# Reading a Binder Interface Round by Round: A Minibinder Against a Putative Zinc Ribbon Protein

The target is a putative zinc ribbon domain-containing protein from *Butyricicoccus pullicaecorum*.

Target sequence: MQPMKFCQSCRLPLVPQVQGTEADGSKSESYCMYCYQNGAFTEELTMEDMITRRAPVFANSNPDMTIQEAFDLLHELLPKLERWKTIG

The binder is a 92-residue minibinder.

Starting binder sequence: PIKDKKIRRKLKRLIHNMLQALLMPGKEKKMRKFMRKVAKFILKHGITRDQLKDLMREVHRDLMGDQGAAGERFVDNMTDMVMEELERILNQ

Computed backbone of the complex, before any changes:
Amino acid sequence: MQPMKFCQSCRLPLVPQVQGTEADGSKSESYCMYCYQNGAFTEELTMEDMITRRAPVFANSNPDMTIQEAFDLLHELLPKLERWKTIG
Amino acid sequence: PIKDKKIRRKLKRLIHNMLQALLMPGKEKKMRKFMRKVAKFILKHGITRDQLKDLMREVHRDLMGDQGAAGERFVDNMTDMVMEELERILNQ
């Protein structure tokens, strides 16, 4: 059935073409190339900053979804991701 | 550069649908469907890899904004993926 892996930082689908890299150059099993390079996150930002950046992408990619619905969805989904669920 | 405005617009739409499907959860089969459509379209109209890459970059920027070196790497990877699909079509 459909792949269920997602970037654990920004929720983009984590297919081989978008995998980030670990410090040794191997592909990340958890994070995409926009978020994670050479074993480190490419940018230090809050979860709210990430949601603000990704909501337009999700809304523009789904014509049935308003920008507010994209915000609401990401507010539901991102706290469950590995990058954000350990920040209290 | 692609000079025919109708061809350019149609190819942009196909690329947009391909990348959009990649960005949506659970739509990987739909992404591969559009990738095949892009490959067939560039074969039909003689679109070069460089022309495809330039348009891929444009559509990616429209969807993701400027992502610097990571964005360029993604654009290269997706362009190569379409070219591999073209090779598969030619070998059928």
């Amino acid at each position: 059935m459909q792949p269920m892996k997602f970037c654990q930082s920004c929720r983009l689908p984590l297919v081989p073409q978008v995998q980030g890299t670990e410090a040794d150059g191997s592909k990340s099993e958890s994070y995409c190339m926009y978020c994670y390079q050479n074993g480190a996150f490419t940018e230090e930002l809050t979860m709210e900053d990430m949601i603000t950046r990704r909501a337009p992408v999700f809304a523009n990619s789904n014509p049935d979804m308003t920008i507010q619905e994209a915000f609401d969805l990401l507010h539901e989904l991102l706290p469950k991701l590995e990058r954000w669920k350990t920040i209290g | 550069p692609i000079k025919d405005k109708k061809i350019r617009r149609k190819l942009k739409r196909l690329i947009h649908n391909m990348l959009q499907a990649l960005l949506m959860p659970g739509k990987e089969k739909k992404m591969r469907k559009f990738m095949r459509k892009v490959a067939k379209f560039i074969l039909k109209h003689g679109i070069t890899r460089d022309q495809l890459k330039d348009l891929m970059r444009e559509v990616h920027r429209d969807l993701m904004g400027d992502q610097g070196a990571a964005g360029e790497r993604f654009v290269d990877n997706m362009t190569d993926m379409v070219m591999e699909e073209l090779e598969r079509i030619l070998n059928q």

All structures here are computed models, and each reported effect on binding rests on a computational interface score, not on an experiment.

## Round 1: H60F

The first substitution replaced binder H60, in helix 3, with phenylalanine. In the starting design, H60 packed against target Y34, a loop residue, and also hydrogen-bonded to it. Phenylalanine keeps an aromatic ring but cannot form that hydrogen bond.

H60F was disfavored by the calculation, so the starting design remained the template. The model did not settle on a reliable placement for the variant, leaving no new contacts to read. The likely reason is the lost hydrogen bond: stacking a ring on Y34 may not be enough by itself.

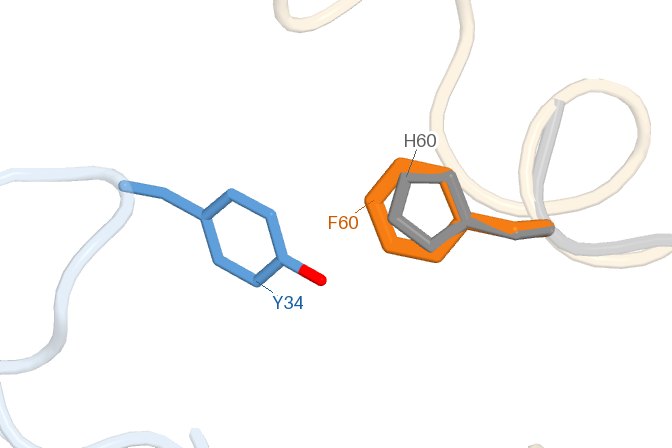
H60F in close-up, laid onto the earlier design's pose, with the old side chain in gray, the new one in orange and target Y34 in blue. In every panel, a dashed line is a polar contact in that particular model; only those that persist from model to model count as bonds in the text.

## Round 2: A70Y

Binder A70 sits in helix 4, where its small methyl side chain packed against target Y34. The substitution to tyrosine put a large aromatic ring with a hydroxyl group in its place.

A70Y was predicted to diminish binding, and the template did not change. Again the model gave no dependable arrangement of the two chains. Size is the obvious suspect, since a side chain this much larger may not fit where alanine lay close to the target.

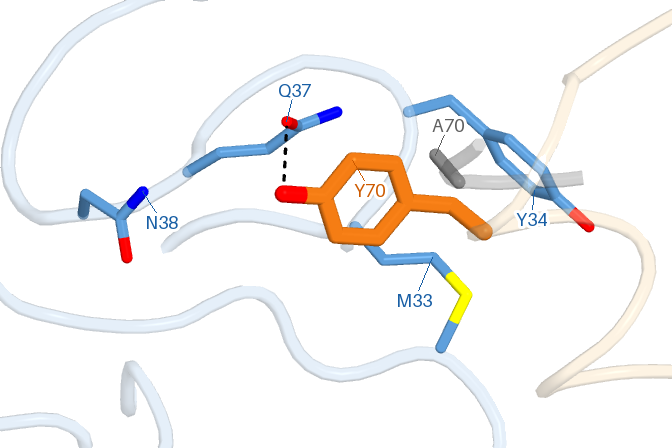
A70Y in close-up, with target residues M33, Y34, Q37 and N38.

## Round 3: Q67P

Binder Q67 lies in the loop leading into helix 4, and it too packed against target Y34. Proline is less polar than glutamine, and its ring restricts the backbone.

With proline here, the design was less likely to bind, by the model, and Q67 stayed. The predicted complex was too uncertain to show what became of the Y34 contact. The stiffer backbone may have disturbed the loop, though the loss of the polar side chain could matter as well.

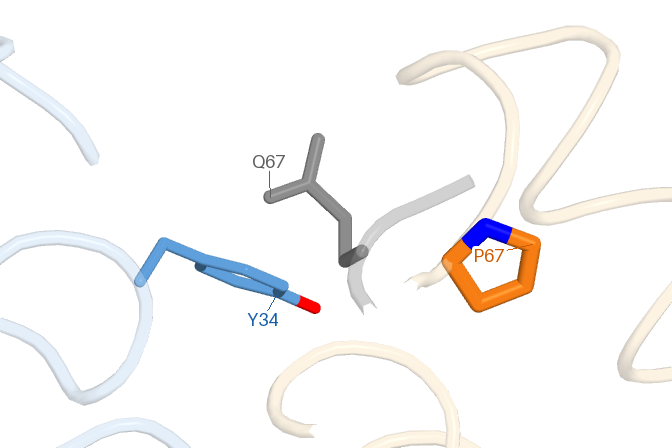
Q67P in close-up, with target Y34.

## Round 4: L22W

Binder L22, in helix 1, packed against target V15, a loop residue. Tryptophan is also largely apolar, but much bigger.

Predicted affinity neither rose nor fell noticeably, and the template kept its leucine. W22 reached more of the target than L22 had, packing against L12, V15, V18 and Y34, while binder R73 gained contact with target Q37. The added apolar contact probably came with an offsetting cost, but the contacts do not show what it was.

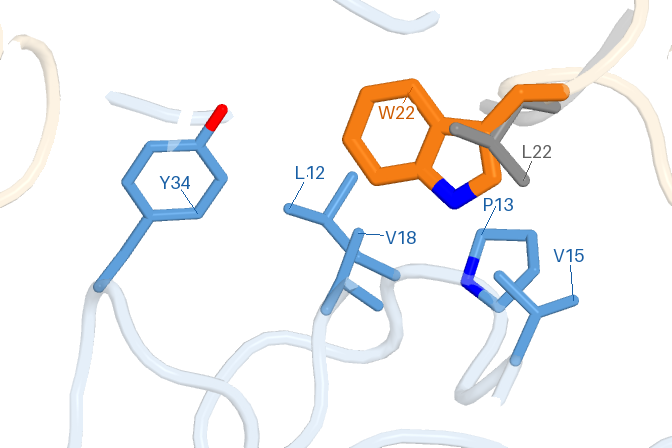
L22W in close-up, with target residues L12, P13, V15, V18 and Y34.

## Round 5: E28L

Binder E28 is near the start of helix 2 and had no lasting contact with the target in the template. Leucine removes its negative charge and offers an apolar side chain instead.

The substitution was predicted to be tolerated, with no real change in either direction, so it was not carried forward. L28 made no lasting target contact either. The one gain was elsewhere, where binder L22 now packed against target V18. A side chain that stays clear of the target has little direct means of changing the interface, which fits the neutral result.

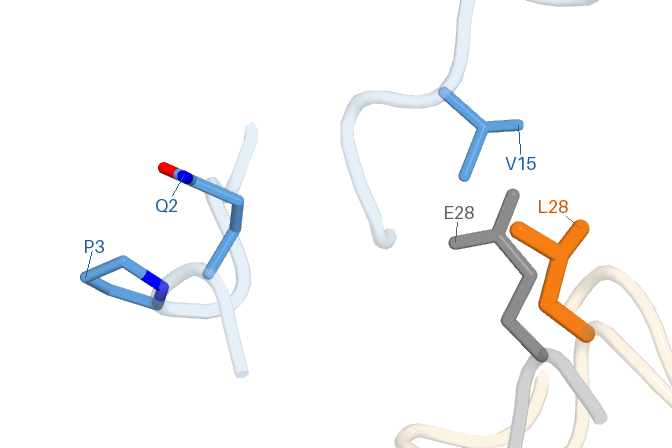
E28L in close-up, with target residues Q2, P3 and V15.

## Round 6: L22Y

This round returned to binder L22, which still packed against target V15 in the template. Tyrosine is aromatic, like the tryptophan tried earlier, but it carries a hydroxyl group.

L22Y was predicted to be damaging, and leucine was retained. No trustworthy pose emerged. Since the larger tryptophan was tolerated here, bulk alone is a poor explanation. The hydroxyl group may be badly placed among apolar target side chains.

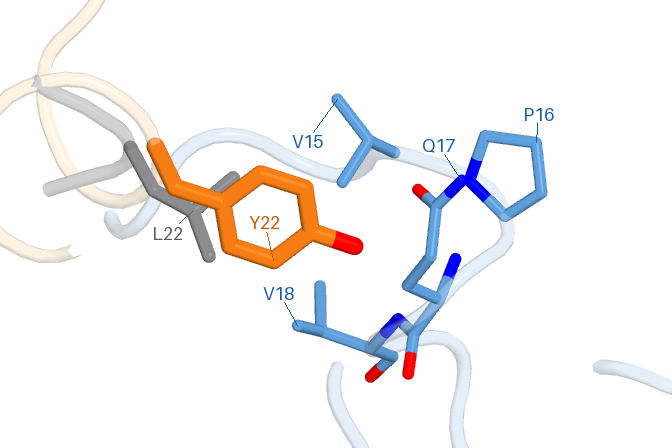
L22Y in close-up, laid onto the earlier design's pose, with target residues V15, P16, Q17 and V18.

## Round 7: K27D

Binder K27 is in the loop between helices 1 and 2, with no lasting contact with the target. Changing it to aspartate turned a positive charge into a negative one.

Predicted affinity rose sharply, and K27D was carried into the template. Yet D27 itself made no lasting target contact. The changes were around it: binder M24 now packed against target F58, and binder E28 hydrogen-bonded to target Q17, while binder P25 lost its contact with target F6. The charge reversal may have helped the loop settle differently, but the contacts do not directly explain so large an effect.

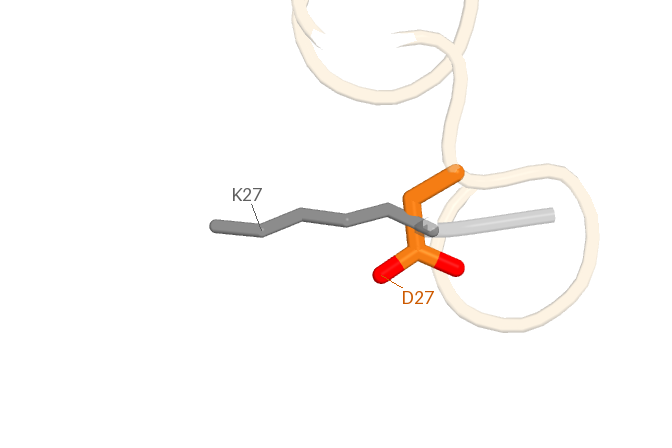
K27D in close-up, with the old binder laid onto the new pose and no target residue close enough to be drawn.

## Round 8: L63Y

Binder L63, in helix 3, made only slight contact with target V57, a helical residue. Tyrosine added both bulk and a polar hydroxyl group.

L63Y was strongly disfavored by the calculation, and the template, now carrying D27, stood. Y63 did form a hydrogen bond with target S61, but binder E28 lost its packing against target V15. One new hydrogen bond evidently did not make up for the change. The larger side chain may have disturbed the fit between the chains.

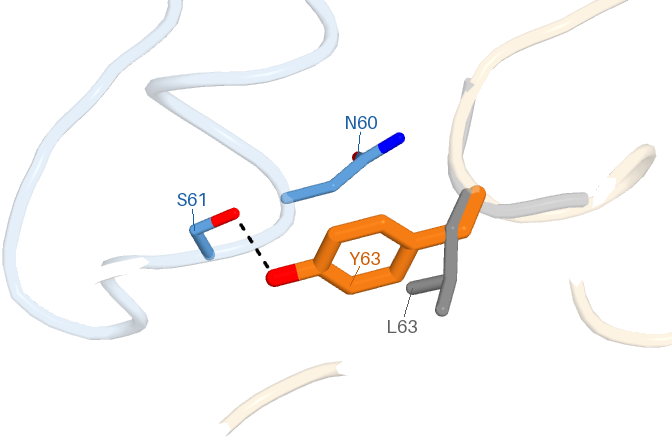
L63Y in close-up, with target residues N60 and S61.

## Round 9: L23Q

Binder L23, in helix 1, lay lightly against four target residues: L12, P13, V18 and Y34. Glutamine is similar in length but ends in a polar amide.

The substitution was predicted to diminish binding severely, so L23 remained. The model could not place the variant with any confidence. These target neighbors are mostly apolar, and burying an amide among them without a suitable partner would probably be costly.

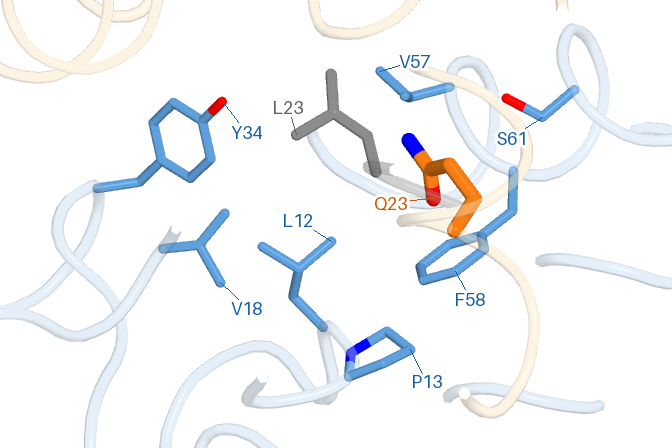
L23Q in close-up, with target residues L12, P13, V18, Y34, V57, F58 and S61.

## Round 10: G26D

Binder G26, next to D27 in the same loop, lightly touched target M4, P13 and V15. Aspartate gave this position a side chain, and a charged one.

By the model, the variant was far less likely to bind, and glycine was kept. D26 grazed target M1 and M4, while binder E28 lost both its packing against target V15 and its hydrogen bond to Q17. A negative charge beside apolar methionines is a plausible cause, as is the simple lack of room for a side chain.

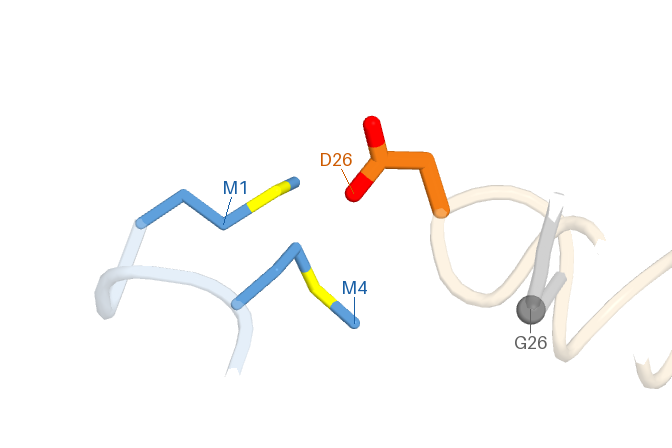
G26D in close-up, with the old binder laid onto the new pose and target residues M1 and M4.

## Round 11: F74M

Binder F74, in helix 4, packed against target V18 and M33. Methionine is apolar too, but flexible rather than aromatic.

The calculation saw no meaningful difference, and F74 stayed in the template. M74 kept both contacts and added target Y34. Nearby, binder L22 gained packing against target V18 and binder L23 against Y34, but binder R73 lost a hydrogen bond to target Q37. Both side chains are large and apolar, which probably explains why one could stand in for the other.

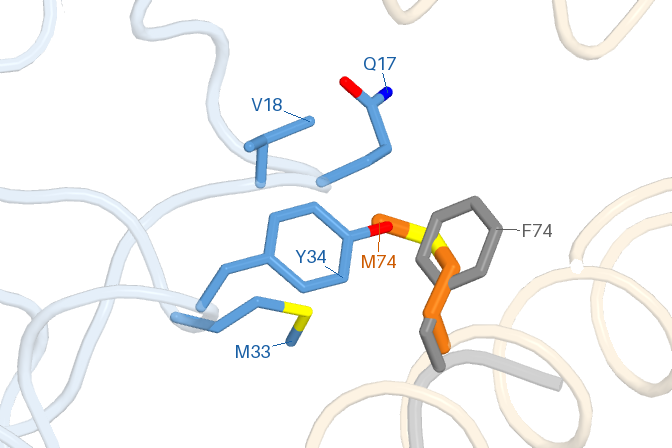
F74M in close-up, with target residues Q17, V18, M33 and Y34.

## Round 12: Q67E

At binder position 67, the template's glutamine still packed against target Y34. Glutamate has nearly the same shape but carries a negative charge.

Q67E was predicted to be advantageous and joined D27 in the template. E67 kept its packing against Y34 and formed a salt bridge with target R54, in a helix. Pairing opposite charges is the likely source of the gain, since little else about the side chain changed.

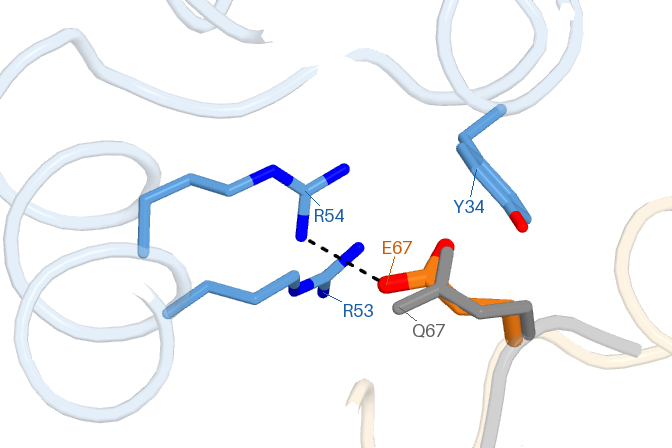
Q67E in close-up, with target residues Y34, R53 and R54.

## Round 13: E67V

The next substitution was at the same position. Binder E67, with its packing against target Y34 and its salt bridge to R54, became valine, which is apolar and shorter.

Predicted affinity fell steeply, so glutamate was retained. V67 still packed against Y34 but had no charge to offer R54, and binder R73 lost its packing against target M33. Losing the salt bridge probably accounts for much of the drop, which suggests that contact with Y34 is not sufficient here.

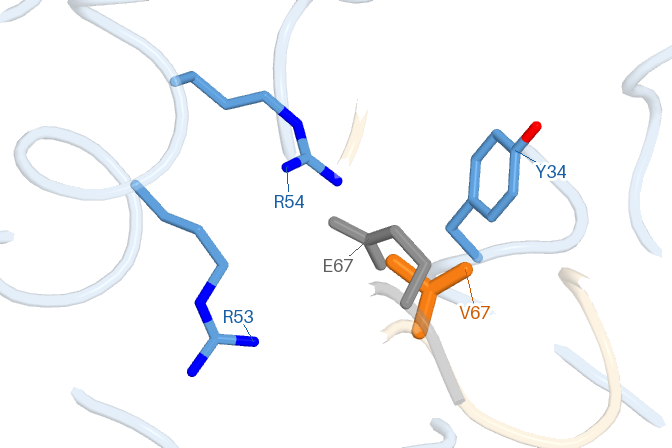
E67V in close-up, with target residues Y34, R53 and R54.

## Round 14: R73L

Binder R73, in helix 4, packed against target M33 in the current template. Leucine removes the positive charge and leaves a compact, apolar side chain.

This design was more likely to bind, by the model, and L73 entered the template alongside D27 and E67. The listed contact was the same before and after, with L73 also packing against M33. An apolar side chain probably suits methionine better than a charged one, which would prefer water.

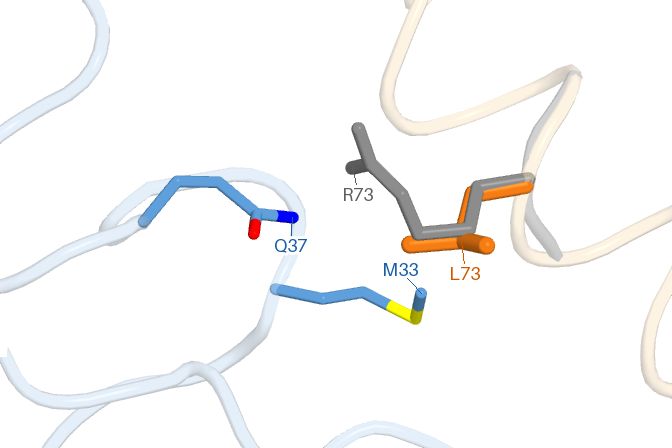
R73L in close-up, with target residues M33 and Q37.

## Round 15: L22T

Binder L22 now packed against target V15 and Q17. Threonine is smaller and carries a hydroxyl group.

The calculation disfavored L22T, and leucine stayed. T22 kept Q17 but lost V15. Binder L23 gained packing against target Y34 and M24 against L12, whereas Q20 lost its packing against S61 and E28 its packing against V15 and P16. The likely cause is the loss of apolar surface facing V15.

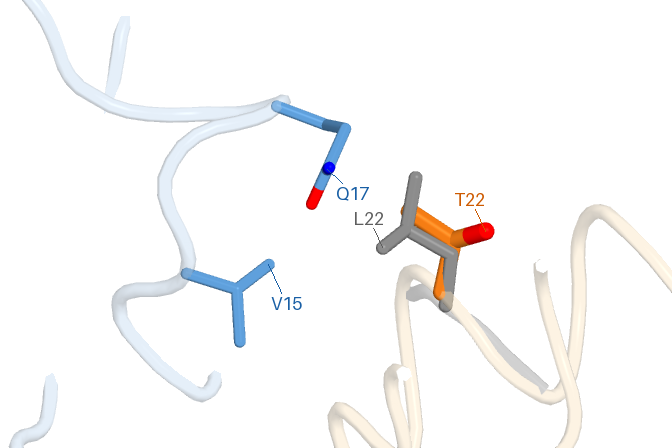
L22T in close-up, with target residues V15 and Q17.

## Round 16: M64W

Binder M64, in helix 3, packed against target Y34 and V57. Tryptophan is bulkier and more rigid.

M64W was predicted to be highly damaging and was not adopted. W64 held on to V57 but lost Y34, and binder Q20 lost its hydrogen bond to target S61. The broad, stiff ring system probably could not fit between both neighbors as the flexible methionine had.

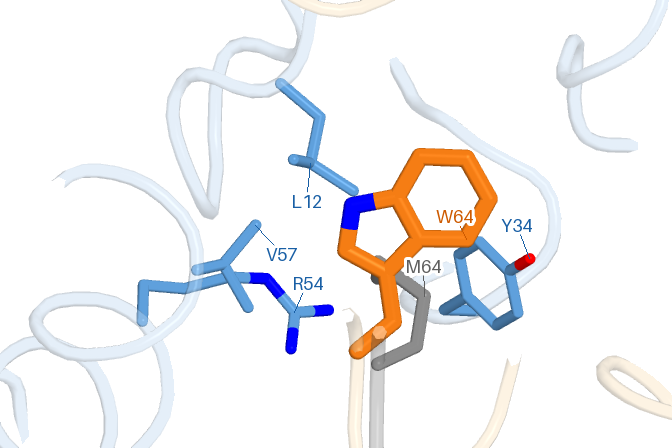
M64W in close-up, with target residues L12, Y34, R54 and V57.

## The best design and what this target wants

The best design carries K27D, Q67E and R73L, and its predicted affinity is far above that of the starting binder.

Final binder sequence: PIKDKKIRRKLKRLIHNMLQALLMPGDEKKMRKFMRKVAKFILKHGITRDQLKDLMREVHRDLMGDEGAAGELFVDNMTDMVMEELERILNQ

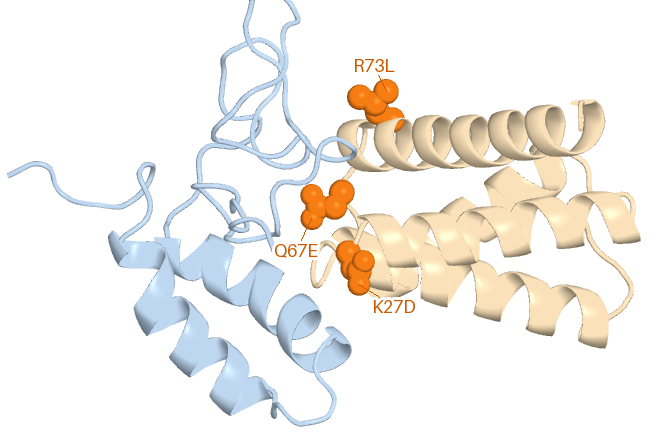
The whole final complex, with the target in pale blue, the binder in pale orange and the side chains that differ from the start as orange spheres.

The predictions favor a binder that surrounds target Y34 with well-matched side chains. Binder H60 both packs against it and hydrogen-bonds to it, and phenylalanine was a poor substitute. A70 should stay small, at least compared with tyrosine, and M64 is better flexible than replaced by tryptophan. Position 67 calls for a negative charge that can reach target R54; glutamine, valine and proline all fared worse there.

Around target V15 and V18, the predictions favor apolar side chains. Binder position 22 accepted leucine or tryptophan but not tyrosine or threonine, and L23 did not tolerate glutamine. Position 74 accepted phenylalanine or methionine, and leucine at 73 suits target M33 better than arginine did. On the helical side of the target, Q20 contributes a hydrogen bond to S61, though it was never varied itself.

The loop between binder helices 1 and 2 needs care. Aspartate was strongly favored at 27 but strongly disfavored at neighboring 26, so a negative charge is not helpful everywhere, and the benefit at 27 remains only partly explained. The main things to avoid are polar groups facing the apolar patch, bulk in tight places such as 63, 64 and 70, and the assumption that more contacts mean tighter predicted binding.